# Fitting a nanobody to a bacterial DUF4143 domain-containing protein

A lone tryptophan sits in a helix near the C-terminal end of the target sequence, which comes from a bacterial DUF4143 domain-containing protein. The starting nanobody gathers its CDR2 loop around this ring, while CDR1 and CDR3 reach across the helix and a set of strands, and the framework meets the target's tail. All structures and binding effects described here are computed predictions, and none has been measured.

Target sequence: MVNFILENAEGKVVGIEVKASSTVTGRDFKGLHALSEAIGKRFHRGIVLYTGTENIPFGKYLHALPVSYLWTYGTKKQNRK

Starting nanobody: EVQLVESGGGLVQPGGSLRLSCVGSGRIDYIISYGWYRQAPGQEPEFLARIVLDGNTKYADSVKGRFTISRDLAKSTVYLQMDYLKPEDTAVYYCNAVEILPLRAAWGQGTQVTVSS

Predicted complex (target, then binder):
Amino acid sequence: MVNFILENAEGKVVGIEVKASSTVTGRDFKGLHALSEAIGKRFHRGIVLYTGTENIPFGKYLHALPVSYLWTYGTKKQNRK
Amino acid sequence: EVQLVESGGGLVQPGGSLRLSCVGSGRIDYIISYGWYRQAPGQEPEFLARIVLDGNTKYADSVKGRFTISRDLAKSTVYLQMDYLKPEDTAVYYCNAVEILPLRAAWGQGTQVTVSS
């Protein structure tokens, strides 16, 4: 089941599921496939956020990304000049 | 190309309140998290609050109970309500946003908050 839907100004959609596991398989993208079929051309990408540490592609449009990115990615301000 | 602009800073007396806003503009694609930080002269940046995709929040102990982060996803805007302000809250306040595709972060230019009698 897709937990979150993000849409840009052009109506293109990213679906996001959250999984409490450090492993991910193609089965974990079942809900994202269903979303893609339901909205057709508006589907841009599907993401499973999981507790592992690697960015793993599952084909051209589907990705597994660390759930920690919600909290920790890009949070250091660069102190320059 | 996300640009973040903070506003709502200013001069306020101790015990007062301010509401900061941070508006995303330009090409804003898929934001998954917003945060607020502050930096006083000669000090390291200090984390204050973060709100993530599912609405969960985290606060620094120094501001817990006094500051509240919130967001309006339709307007690409994040807010920081600051109550019971103290002189030690004086700093430049920055917002931060993280996009998922491409994975990148943006910072605003900052807004000055000064708490003084």

Each design is built on, and compared with, the best one so far, called the reference.

## K58->Q

This CDR2 substitution greatly reduces predicted binding. The binder's K58 lies against target W71, whereas the glutamine variant cannot be placed reliably. A long, positively charged side chain suits the electron-rich face of tryptophan, and a neutral amide may be a poor replacement.

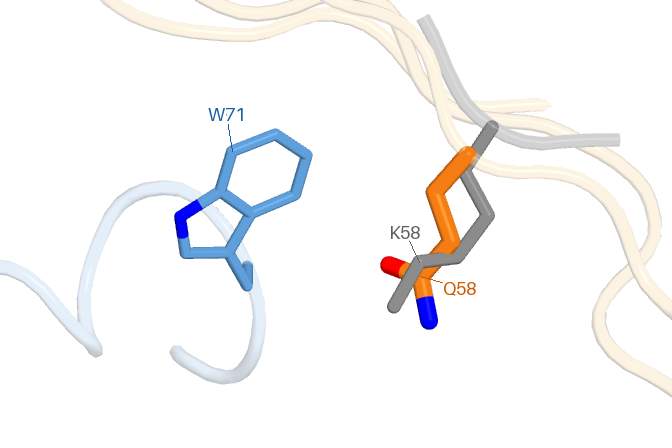
K58->Q beside target W71, with the old side chain in gray, the new one in orange and the target in blue. In every panel, a dashed line is a polar contact in that particular model; the text follows the consensus of the predictions, so the two can differ.

## R50->K

Lysine at CDR2 position 50 brings a large predicted loss. The original arginine touches target W71 and T75, and without it no dependable binding geometry emerges. Since charge is preserved, arginine's reach or flat guanidinium group probably matters.

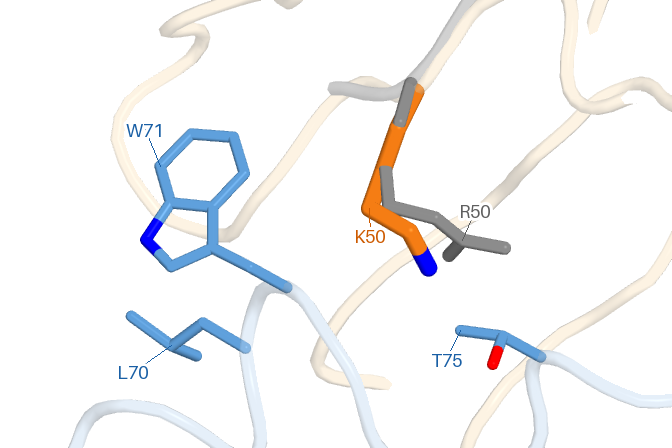
R50->K with target L70, W71 and T75.

## L101->Y

With tyrosine at this CDR3 position, predicted binding improves, and the design becomes the reference. Leucine rests on target V14, R45 and I47; tyrosine instead meets H44 and R45 and hydrogen-bonds to the latter. A polar aromatic ring plausibly suits that arginine better. Elsewhere, binder Y30 gains a hydrogen bond to target H44, while binder L53 leaves target L6 and L70.

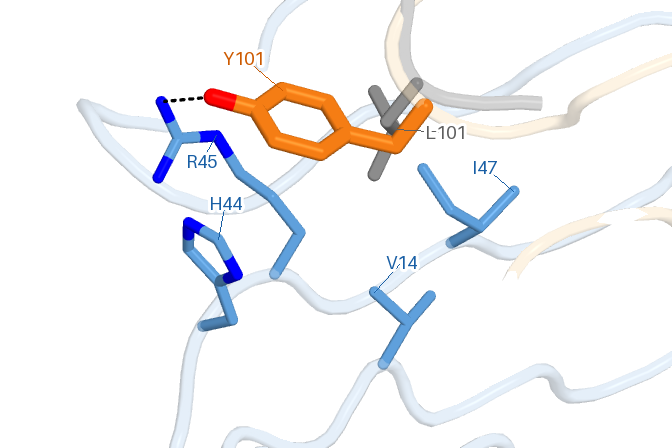
L101->Y among target V14, H44, R45 and I47.

## D29->A

The modelled interaction gets stronger with alanine at CDR1 position 29, and the substitution is carried forward. Both side chains touch target N8, so the contacts do not explain the gain. Alanine may avoid the cost of partly burying a charge.

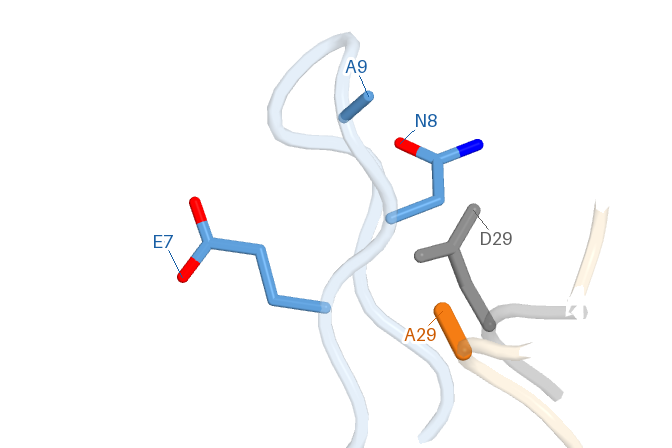
D29->A next to target E7, N8 and A9.

## Y30->L + Y101->H

Together these substitutions sharply reduce predicted binding. Binder Y30 lies on target L6, N8, V14 and H44, hydrogen-bonding to N8 and the K12 backbone. Leucine gives up H44 and both bonds. Histidine at 101 still bonds to target R45 but also loses H44. The missing hydrogen bonds are a plausible cause, though either substitution could contribute.

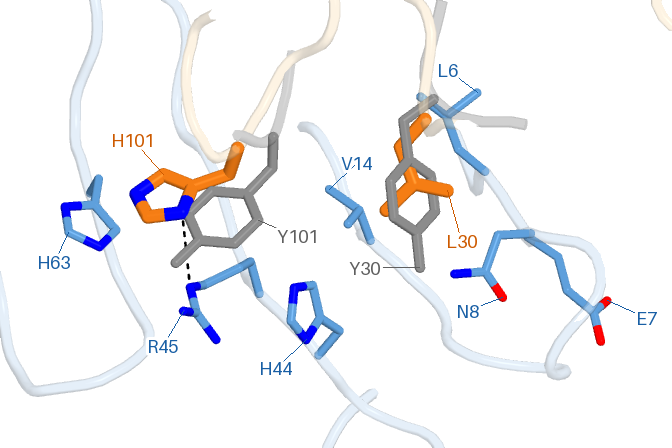
Y30->L + Y101->H with target L6, N8, V14, H44 and R45.

## I100->L

Exchanging isomers in CDR3 makes the modelled interaction much weaker. Isoleucine spans the target's hydrophobic strand residues I16, I47 and L65, while leucine reaches only I16. Binder A29 also parts from target N8, and binder Y101 loses its hydrogen bond to target R45. This patch appears sensitive to where the side chain branches.

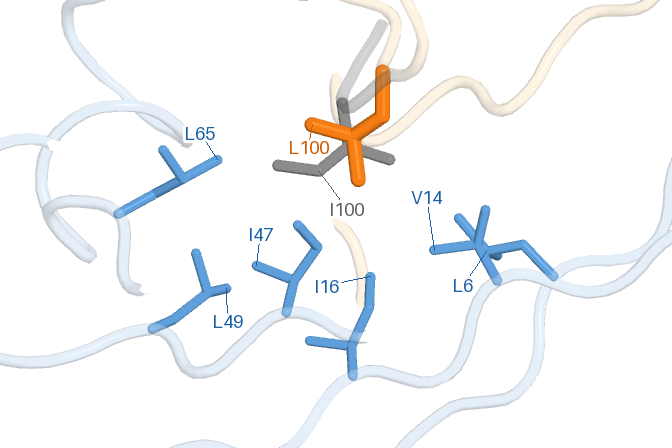
I100->L with target I16, I47, L65 and their neighbours.

## S33->L + R104->F

A large predicted loss follows this pair, and the model finds no convincing complex. In the reference, CDR1 residue S33 hydrogen-bonds to the backbone of target L70, while CDR3 residue R104 only grazes target Y73. A leucine side chain cannot form hydrogen bonds and may crowd the helix, but its effect is not isolated.

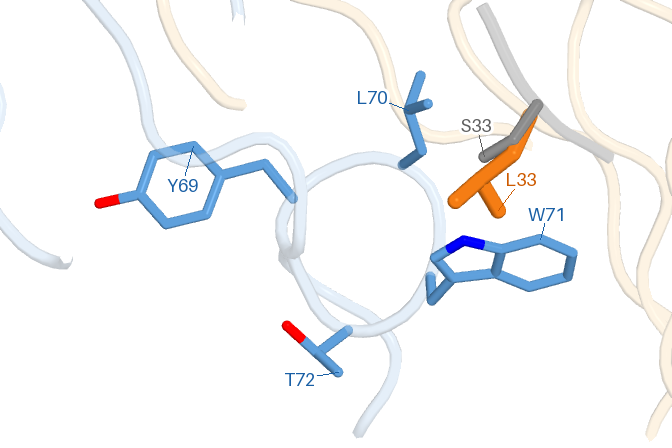
S33->L laid onto the reference pose, beside target Y69, L70, W71 and T72.

## N56->T + A105->R

Predicted binding is greatly reduced. Threonine keeps the CDR2 contact with target W71, and arginine in CDR3 retains target G74 while adding Y73. The contacts therefore offer no clear explanation, although a bulky charged group could be costly where alanine fits against a glycine.

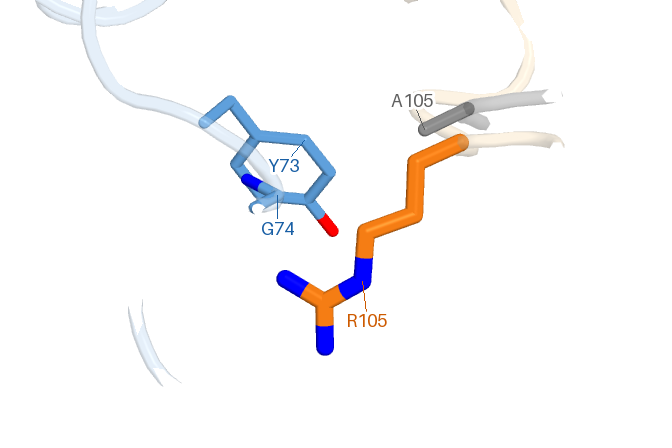
A105->R beside target Y73 and G74.

## Y30->W + Y101->F

These aromatic exchanges produce a large predicted loss. Tryptophan covers much the same surface as binder Y30 but lacks its hydrogen bonds to target N8 and K12. Phenylalanine touches target R45 and H63 without a hydrogen bond, and binder I100 slips off target L65. Ring packing alone seems insufficient at one or both positions.

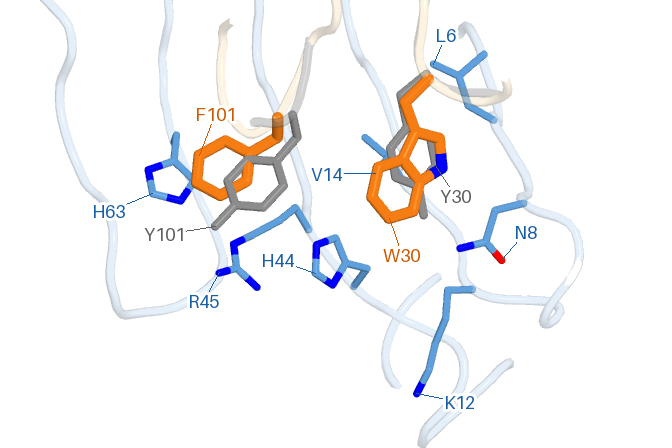
Y30->W + Y101->F with target N8, K12, H44, R45 and H63.

## V52->I + N56->S + K58->R + V98->I

This combination gives a predicted gain, and all four substitutions enter the reference. In CDR2, I52 still touches target L70 and W71, and S56 and R58 stay on W71. In CDR3, the larger I98 extends from target Y73 to T72 and T75.

Binder R50 gains a hydrogen bond to the target's W71 backbone, while binder N96 and L103 lose theirs to target G74 and Y73, respectively. Fuller packing around the helix may outweigh those losses, but no single substitution can be credited.

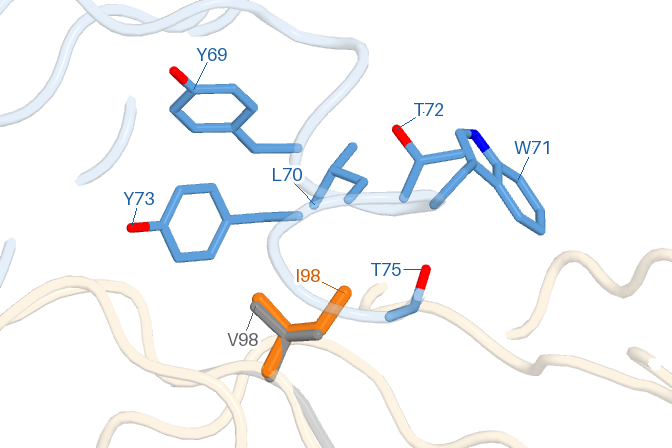
V98->I with target T72, Y73, T75 and nearby helix residues.

## Y30->W + R50->L + I98->F + R104->Y

The modelled interaction becomes far weaker, with no trustworthy arrangement to inspect. The design replaces two hydrogen-bonding binder residues, Y30 and R50, and puts aromatic rings at two positions near target Y73. Lost bonds, crowding or both could be responsible.

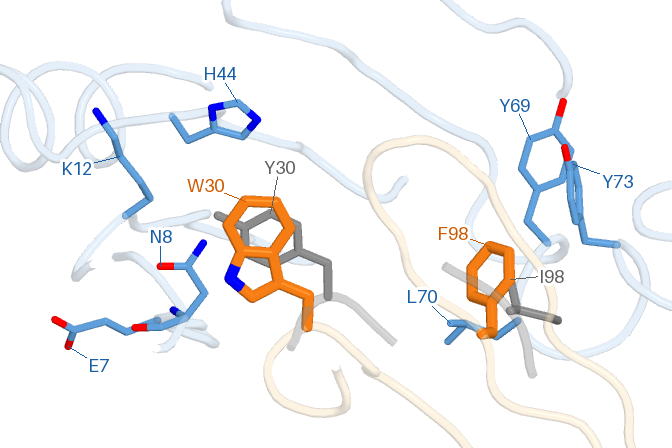
Y30->W + I98->F with target N8, K12, H44, Y69 and Y73.

## A29->K + I32->S

This CDR1 pair reduces predicted binding severely and leaves the nanobody's placement uncertain. In the reference, A29 touches target N8 and I32 touches target L70. Lysine adds bulk and charge at the first site, and serine removes hydrophobic surface at the second; either might be harmful.

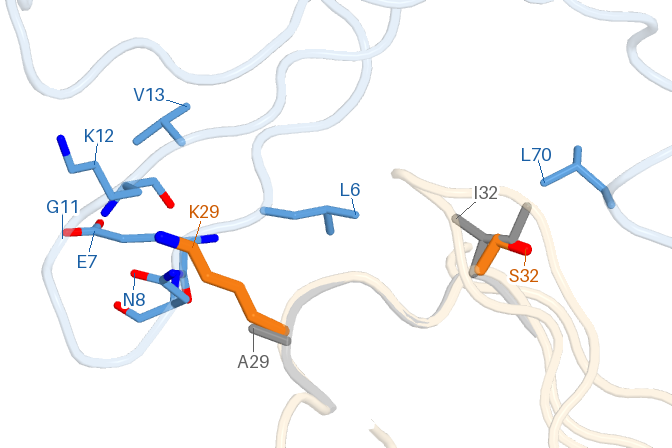
A29->K + I32->S laid onto the reference pose, near target N8, K12 and L70.

## I32->V + L53->I

Predicted binding improves, and both substitutions are kept. The smaller valine in CDR1 preserves contact with target L70. In CDR2, isoleucine touches the target's strand residues F4 and L6, where the reference leucine reaches only F4. A better hydrophobic fit is a reasonable inference for the pair.

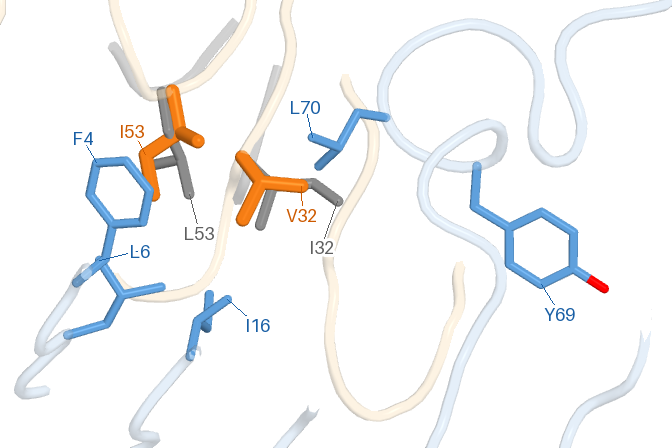
I32->V + L53->I among target F4, L6, I16, Y69 and L70.

## Y101->E

Glutamate leaves predicted binding essentially unchanged, so tyrosine stays. In the current reference, binder Y101 rests against target R45 and H63. Glutamate touches target V14, H44 and R45 and forms a salt bridge with the arginine, while binder I100 loses target I16. Charge pairing may compensate for the lost packing.

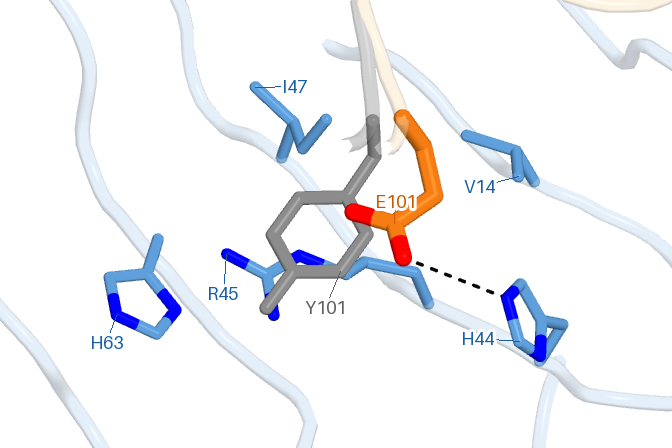
Y101->E with target V14, H44, R45, I47 and H63.

## R58->N

Shortening this CDR2 residue to asparagine causes a large predicted loss. Arginine lies on target W71, but asparagine finds no lasting partner. Binder S56 also leaves W71, and binder Y37 and I98 lose interactions with target T75, despite new ones at binder S33 and L103. Together with K58->Q, this suggests that position 58 needs a long, positive side chain.

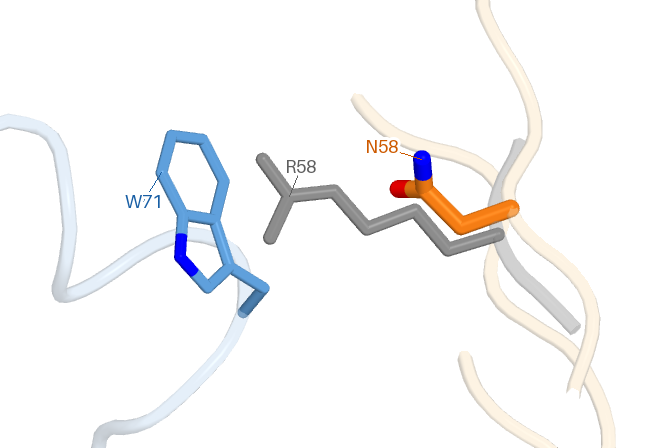
R58->N beside target W71.

## Y30->W + D54->L + I98->M + L103->E

With these four substitutions, the modelled interaction gets much weaker. Binder W30 again lacks tyrosine's hydrogen bonds, L54 keeps target F4, and M98 loses target T75. Binder L103 covers target L65, Y69 and Y73, whereas glutamate retains only Y69, perhaps because charge suits this hydrophobic surface poorly. Hydrogen bonds from binder Y37 and R50 also vanish, so the cause may be spread across several sites.

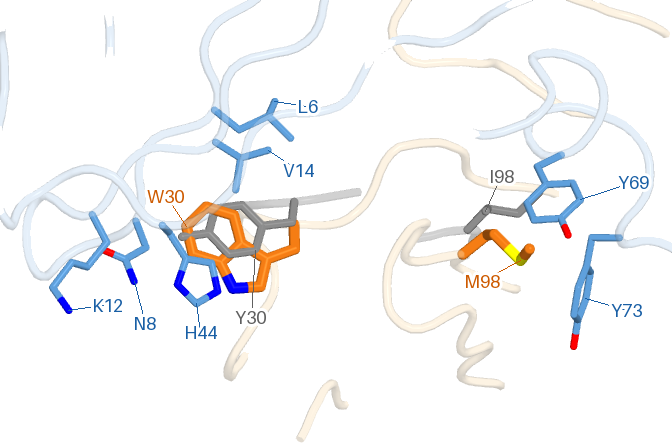
Y30->W + I98->M with target L6, N8, K12, H44 and Y73.

## Y101->F

Removing the hydroxyl has no appreciable effect on predicted binding, and the reference stands. Both rings contact target R45 and H63, so the hydroxyl appears dispensable here. This points toward Y30->W as the source of the loss in Y30->W + Y101->F, although the reference has since changed.

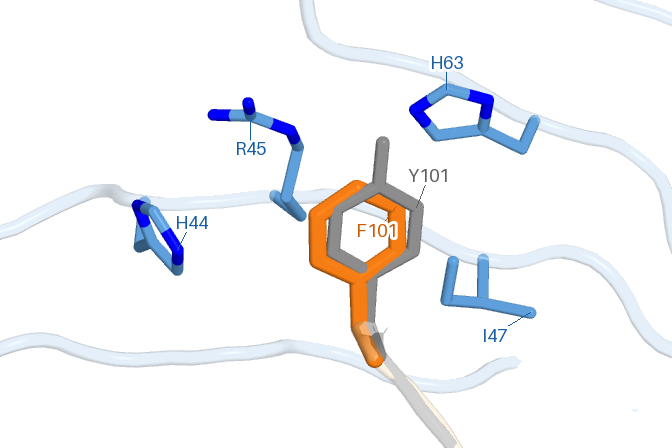
Y101->F with target H44, R45, I47 and H63.

## Y30->R + S56->D + T57->S + L103->D

The result is a large predicted loss, without a well-defined complex. Charges replace the ring on target L6 and V14, the serine beside target W71, and the leucine on target L65, Y69 and Y73. Any of these could disrupt packing. Binder T57 only brushes W71, making it a less likely cause.

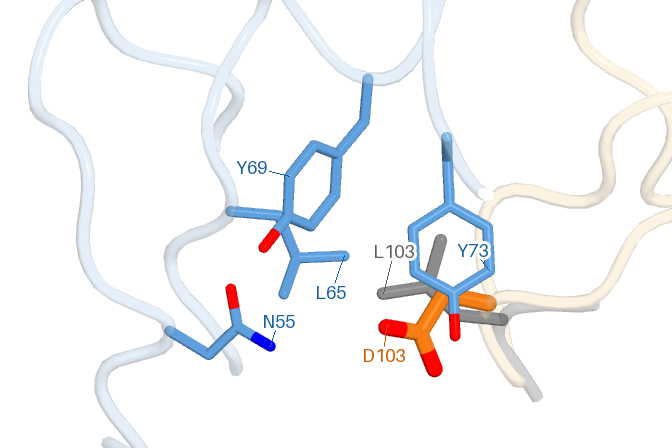
L103->D laid onto the reference pose, with target N55, L65, Y69 and Y73.

## Y101->Q

Glutamine strongly reduces predicted binding. It removes the ring that meets target R45 and H63, and the variant has no reliable placement. Since phenylalanine and glutamate are both tolerated, this site may accept either an aromatic face or a negative charge. Glutamine, like the original leucine, supplies neither.

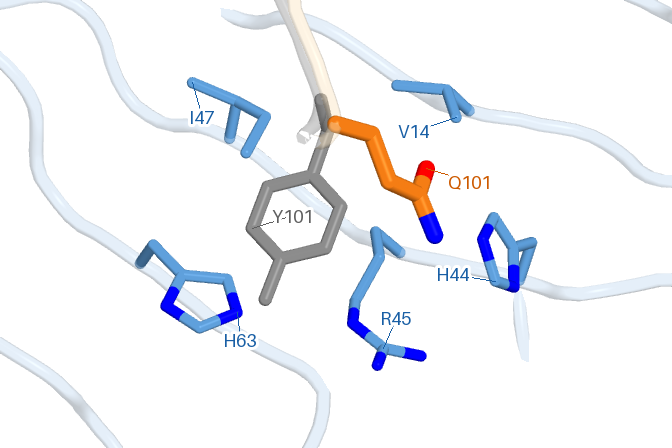
Y101->Q laid onto the reference pose, with target V14, H44, R45, I47 and H63.

## The resulting nanobody

The best design carries D29->A + I32->V + V52->I + L53->I + N56->S + K58->R + V98->I + L101->Y. Its predicted binding is greatly improved over the start, and its interface is modelled with confidence.

Final sequence: EVQLVESGGGLVQPGGSLRLSCVGSGRIAYIVSYGWYRQAPGQEPEFLARIIIDGSTRYADSVKGRFTISRDLAKSTVYLQMDYLKPEDTAVYYCNAIEIYPLRAAWGQGTQVTVSS

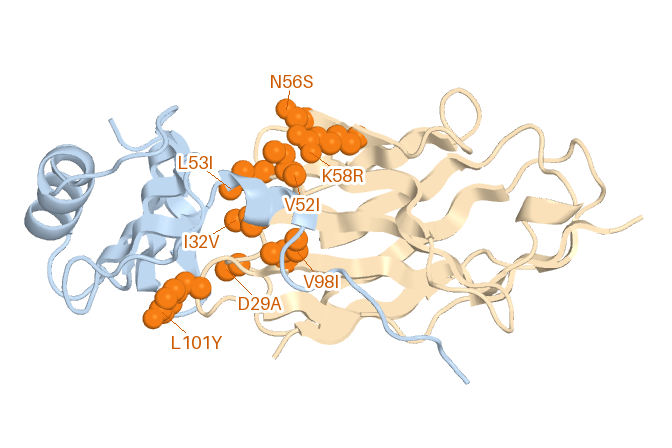
The whole final complex, with the target in pale blue, the binder in pale orange and side chains that differ from the start as orange spheres.

## What the target asks of a binder

Around target W71, the predictions favor long, positive side chains: arginine at binder position 50 and arginine or lysine at 58. Branched hydrophobic residues suit the neighbouring surfaces, with binder V32 and I52 on target L70, I53 on target F4 and L6, and I98 and L103 on target Y73. Shape is especially important for binder I100, which bridges target I16, I47 and L65.

In CDR1, the favored designs have a small alanine at 29 and retain the hydrogen bonds of Y30 and S33, although the evidence for those two comes from combined substitutions. Binder position 101 does best with tyrosine, phenylalanine or glutamate beside target R45. Framework residues Y37, Q39, P45, Y94 and W107 hold the target's tail in the model, but their preferences are untested.

The predictions argue against neutral amides at binder positions 58 and 101, lysine at 50 and leucine at 100. More tentatively, they discourage replacing binder Y30 or putting a negative charge at 103.